Interviewer: The target is UPF0125 protein COA74_01000 from Pseudomonadota, possibly just one domain of it: MIDVEIAYAQPDKQTLLILQVDKDCTAIEAVRLSGIVDEYPEINLQVAKLGIFSKACDNDYKLKAGDRVEIYRPLLADPKEIRKRRAAEMAAAKMAAKAATKKTLS

The starting minibinder is: QNIRQAPLTADTIEILFIVYLINQGIDPPEDDDEKKALKKLALEFFKDYLKQFPGMSEKEQRKVAAKAMKEFFKLYKKLFLANQ

All structures and binding effects here are computed, and would need experiments to confirm them.

The first round makes binder mutations Q5S, A6Y and K70P. Q5 touches target L17, A6 lies against target L16 and I18, and K70 forms a salt bridge with target D12. Is binding preserved?

Designer: No, predicted binding falls sharply, with no reliable placement on the target. Proline may disrupt the binder's third helix, or tyrosine may crowd the target strand.

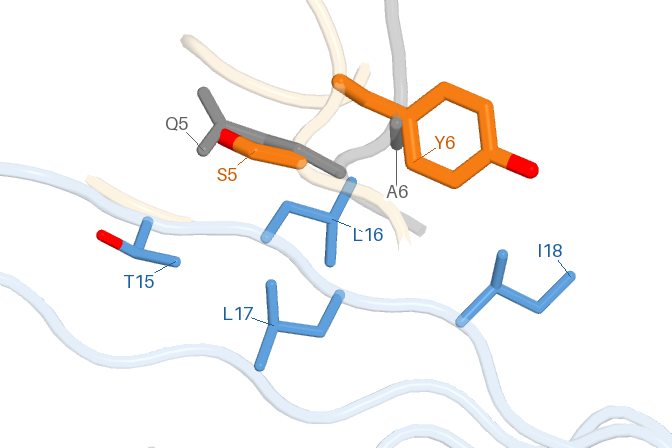
A6Y and Q5S near target T15 to I18, with old side chains gray, new ones orange and target residues blue. The close-ups each come from a single predicted structure, whose polar contacts are dashed; a bond that most other predictions lack is treated as absent in the text.

Interviewer: In that helix, binder A66 touches target D12, while L75 has no lasting contact. What happens with A66E and L75A?

Designer: Predicted binding goes down, and the new contacts are uncertain. Glutamate could repel D12, and losing leucine could loosen the binder's fold.

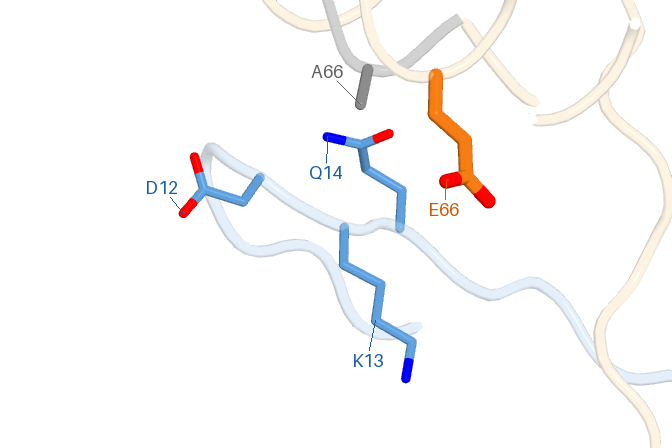
A66E overlaid on the earlier pose, near target D12, K13 and Q14.

Interviewer: In the binder's first helix, I15 touches target R68, and N23 hydrogen-bonds to the target backbone at A9, I71 and R73. Loop residue A82 has no regular partner. Might I15R, N23A and A82P bind more poorly?

Designer: Yes, poorer binding is expected, without a dependable arrangement. Arginine may repel R68, and alanine cannot make asparagine's side-chain hydrogen bonds.

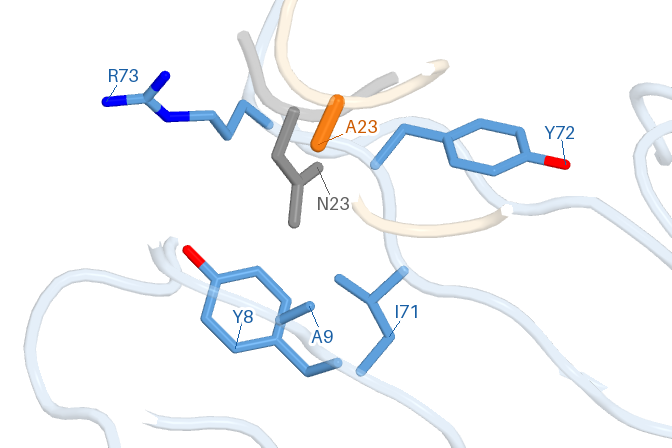
N23A near target A9, I71 and R73.

Interviewer: I15E and N23W replace the same neighbours of target R68 and the target backbone. They would impair recognition: true?

Designer: Not true; predicted recognition improves greatly, and this becomes the working design. The binder shifts, and E15 forms a salt bridge with target R68, despite target E5 nearby. W23 hydrogen-bonds to target Y8 and rests against Y8 through P11 and R73, keeping its backbone bond to R73. Charge pairing and the broad aromatic ring may both help.

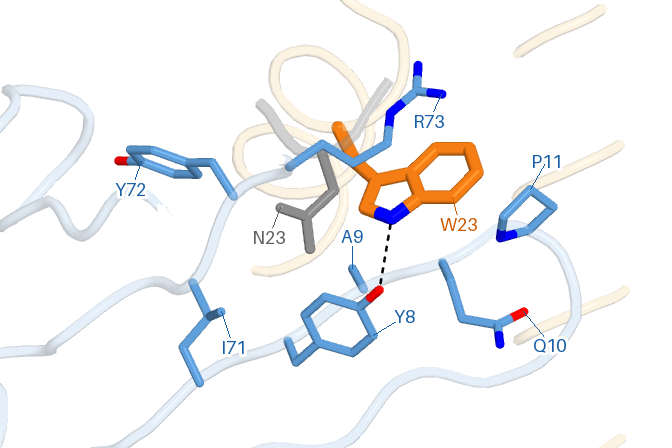
N23W near target Y8 to P11 and R73.

Interviewer: Binder Y20 covers target A9 to P11, D27 grazes target A92, and K70 pairs with target D12. How do Y20N, D27N and K70D alter recognition?

Designer: It is predicted to worsen greatly, leaving no clear bound position. Losing the ring and turning attraction to D12 into repulsion are plausible causes.

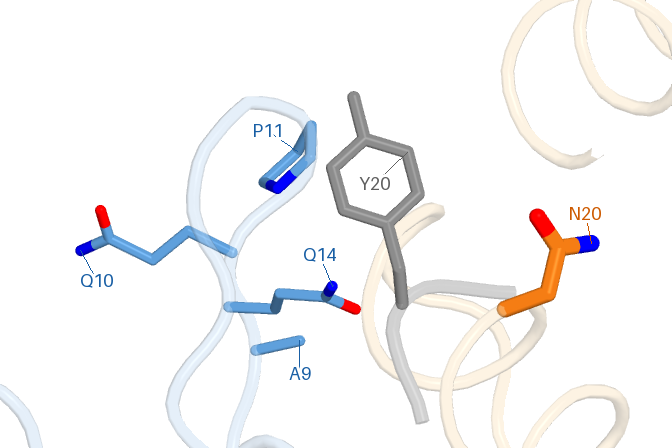
Y20N near target A9, Q10 and P11.

Interviewer: Binder Q5 touches target L17, and loop residue L81 touches target A91 and M95. Is binding preserved with Q5L and L81F?

Designer: Yes, predicted binding is essentially preserved, and the working design stays. L5 still meets L17, while F81 only brushes the target. The swaps appear tolerated together.

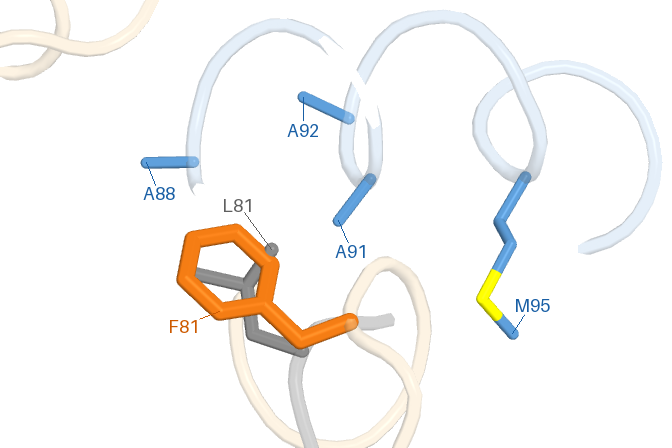
L81F near target A91, A92 and M95.

Interviewer: Binder R4 pairs backbones with target I18, Y20 covers target A9 to P11, and Y76 lacks a stable contact. What happens with R4L, Y20M and Y76L?

Designer: Computed binding drops steeply, and no trustworthy complex emerges. Leucine can still make backbone bonds, so I suspect the lost aromatic rings, though no mutation is isolated.

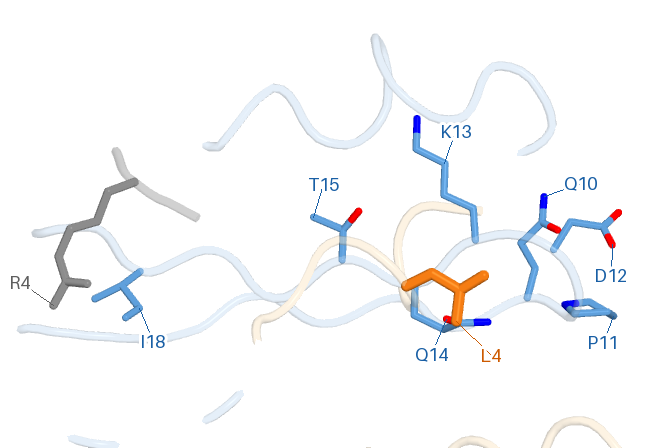
R4L overlaid on the earlier pose, with target Q10 to T15 and I18.

Interviewer: Binder D27 skims target A92. Binder R62 hydrogen-bonds to target T15 and pairs with E39, near K13. Might D27Y and R62Y bind more poorly?

Designer: Yes, much poorer binding is expected, with the placement unresolved. Tyrosine cannot replace the salt bridge to E39, which may outweigh any relief from repulsion by K13.

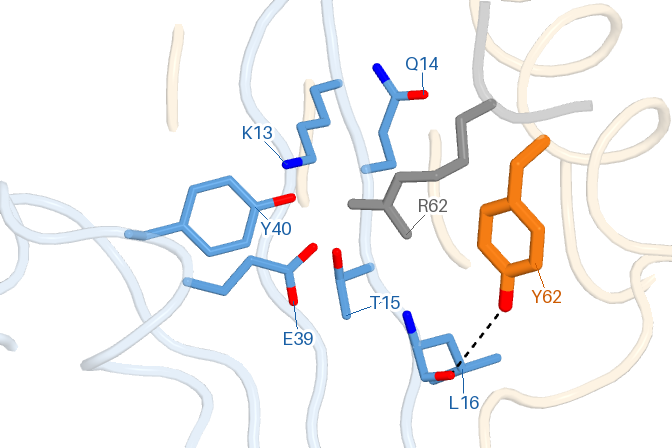
R62Y near target K13, T15 and E39.

Interviewer: Binder D27 again starts lightly against target A92, and F72, in the third helix, has no lasting target contact. D27E with F72L would impair recognition: true?

Designer: True, predicted recognition is badly impaired. The binder shifts, E27 meets the similarly charged target E89, and binder L16 leaves target L16. Repulsion or altered packing inside the binder could be responsible.

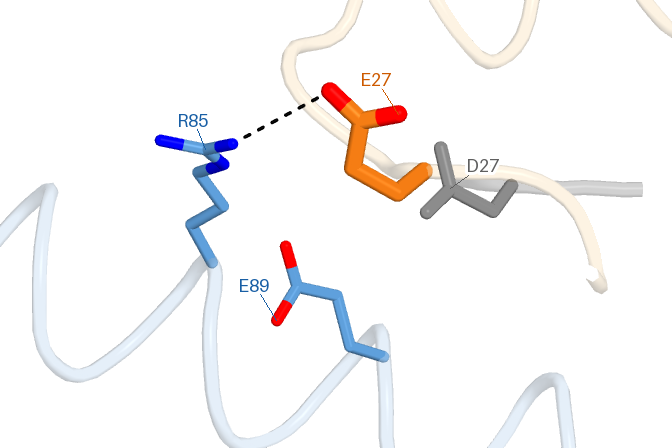
D27E near target R85 and E89.

Interviewer: Binder Q5 meets target L17, W23 covers target Y8 to P11 and R73, and L81 touches target A91 and M95. How do Q5P, W23N and L81K alter recognition?

Designer: Predicted recognition worsens. In a shifted pose, N23 bonds to the target backbone at A9 and R73 but lacks tryptophan's coverage. P5 makes only faint contact, K81 none consistently, and binder R62 loses its salt bridge. That fits a preference for tryptophan without proving it.

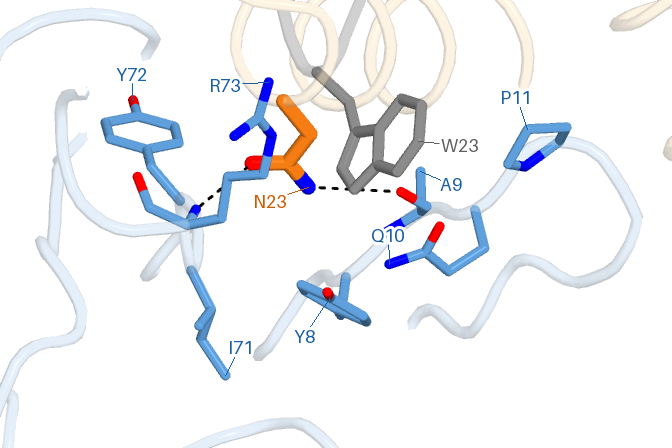
W23N near target Y8 to P11 and R73.

Interviewer: Binder Q1 and N2 brush the target around Q20, as D27 does at A92. Is binding preserved with Q1R, N2L and D27N?

Designer: No, it is predicted to be greatly reduced, with no credible docking. Such light contacts don't explain the loss.

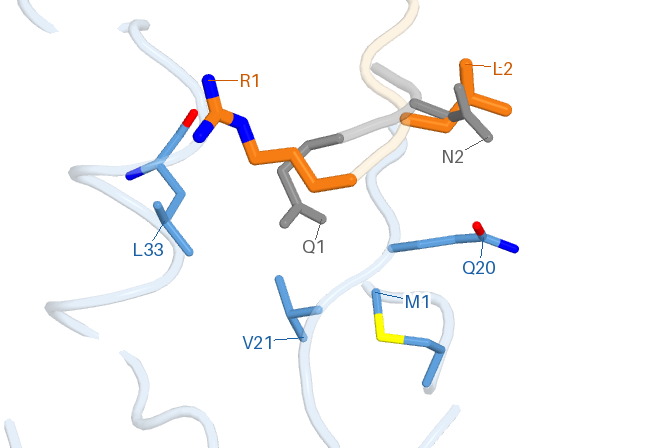
N2L and Q1R near target M1, Q20, V21 and L33.

Interviewer: In the binder's loops, D27 grazes target A92, and A82 has no regular partner. What happens with D27E and A82P?

Designer: Predicted binding stays put, so neither is kept. Neither new residue steadily contacts the target. Since D27E is tolerated here, F72L looks the likelier cause of that earlier pair's decline.

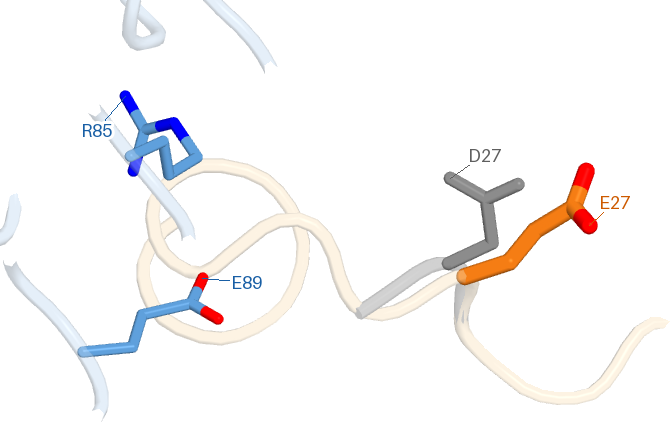
D27E with target R85 and E89.

Interviewer: Binder Q1 skims target Q20, F80 touches target M95, and L81 touches target A91 and M95. Might Q1N, F80N and L81G bind more poorly?

Designer: Yes, far poorer binding is expected, and the geometry is uncertain. Removing these hydrophobic side chains may cost contact with M95 or destabilise the end of the binder's third helix.

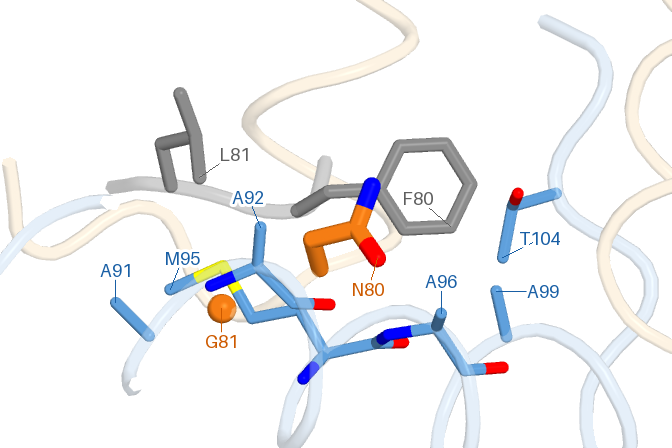
F80N and L81G overlaid on the earlier pose, near target A91, A92 and M95.

Interviewer: Binder Q5 touches target L17, T12 touches target L16, and A42, in the second helix, has no stable contact. Q5L, T12V and A42T would impair recognition: true?

Designer: Not true; predicted recognition improves, and all three join the working design. The pose shifts, with V12 and now E15 against target L16, while binder L16 gains target Q14 and T15. L5 only grazes the strand, and T42 has no regular partner. Valine may suit the target's leucine better than polar threonine does, but its contribution isn't isolated.

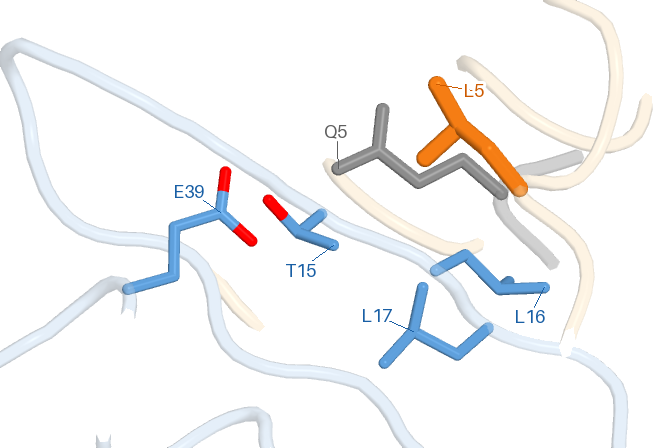
Q5L near target T15, L16 and L17.

Interviewer: Binder I18 brushes target S54, while binder I13 and F45 make no lasting target contact. How do I13L, I18V and F45N alter recognition?

Designer: Modelled recognition worsens greatly. Contacts at those positions are unchanged, but binder W23 loses its hydrogen bond to target Y8 and contact with A9, while gaining Y72. Altered internal packing may disturb how the first helix presents W23.

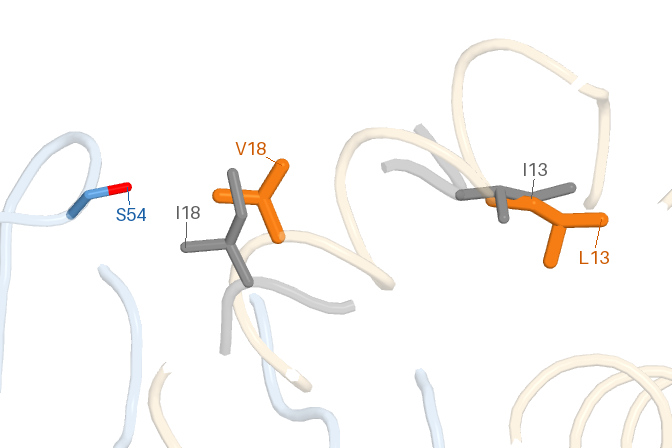
I18V and I13L, with target S54.

Interviewer: Binder I18 lightly touches target S54, and L81 now has no steady partner. Is binding preserved with I18V and L81F?

Designer: No, predicted binding is far weaker, with no reliable placement. L81F was tolerated in an earlier design, so suspicion falls on I18V, although its faint target contact doesn't explain why.

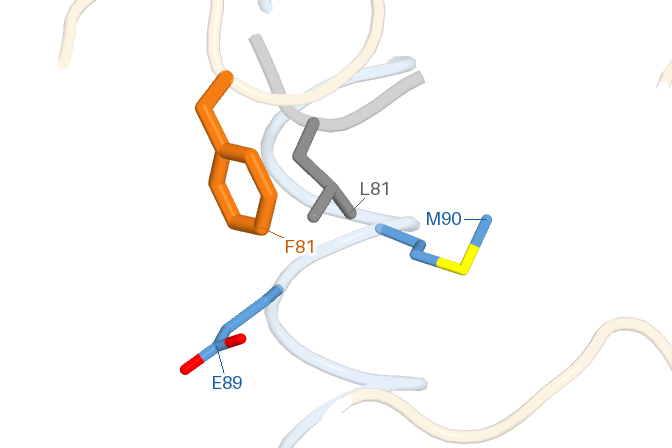
L81F overlaid on the earlier pose, near target E89 and M90.

Interviewer: Binder A6 pairs backbones with target L16 and touches target I18, while R62 engages target T15 and E39. What happens with A6I and R62L?

Designer: Binding is expected to fall sharply, and the new contacts are unclear. Isoleucine may crowd the strand, and leucine cannot supply arginine's polar interactions.

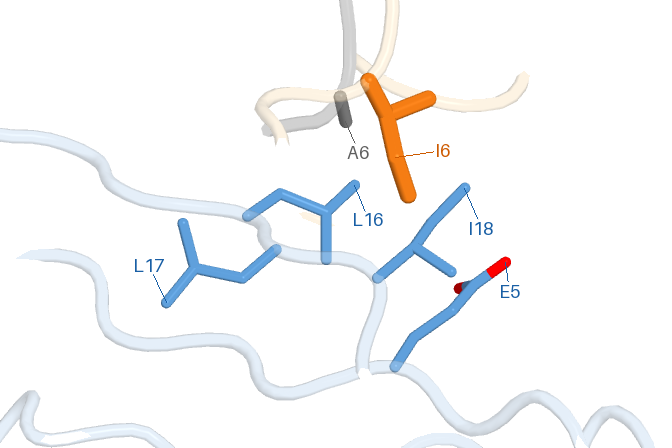
A6I near target E5, L16, L17 and I18.

Interviewer: Which design comes out best overall?

Designer: The one carrying Q5L, T12V, I15E, N23W and A42T. It has a confidently modelled interface and is predicted to bind far better than the start: QNIRLAPLTADVIEELFIVYLIWQGIDPPEDDDEKKALKKLTLEFFKDYLKQFPGMSEKEQRKVAAKAMKEFFKLYKKLFLANQ

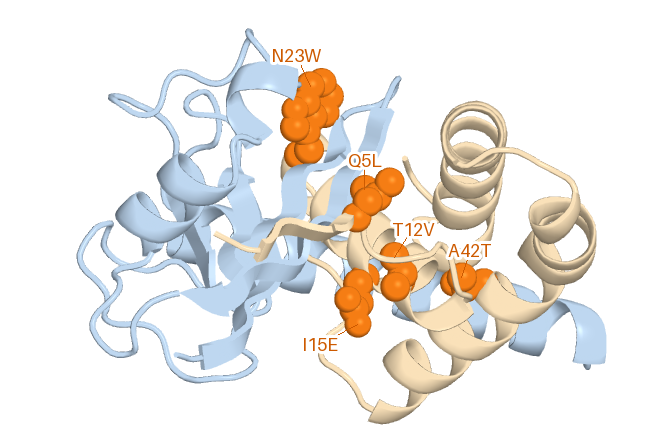
The final complex, with the target pale blue, the binder pale orange and side chains that differ from the start as orange spheres.

Interviewer: What does this target want from a binder?

Designer: The predictions favor backbone pairing from binder R4 and A6 to target I18 and L16, with position 6 kept small. Hydrophobic binder residues I3, V12 and L16 cover that strand, while V19 and I22 meet target Y8 and Y72, respectively.

They also favor aromatic rings at binder 20 and 23 over target Y8 to P11, and complementary charges: binder E15 with target R68, R62 with target E39, and K70 with target D12.

They argue against like charges facing target D12 or R68, proline within the third helix, and trimming binder I18, F45 or F72, which may support the fold. Because the mutations come in groups, each single-position preference remains an inference.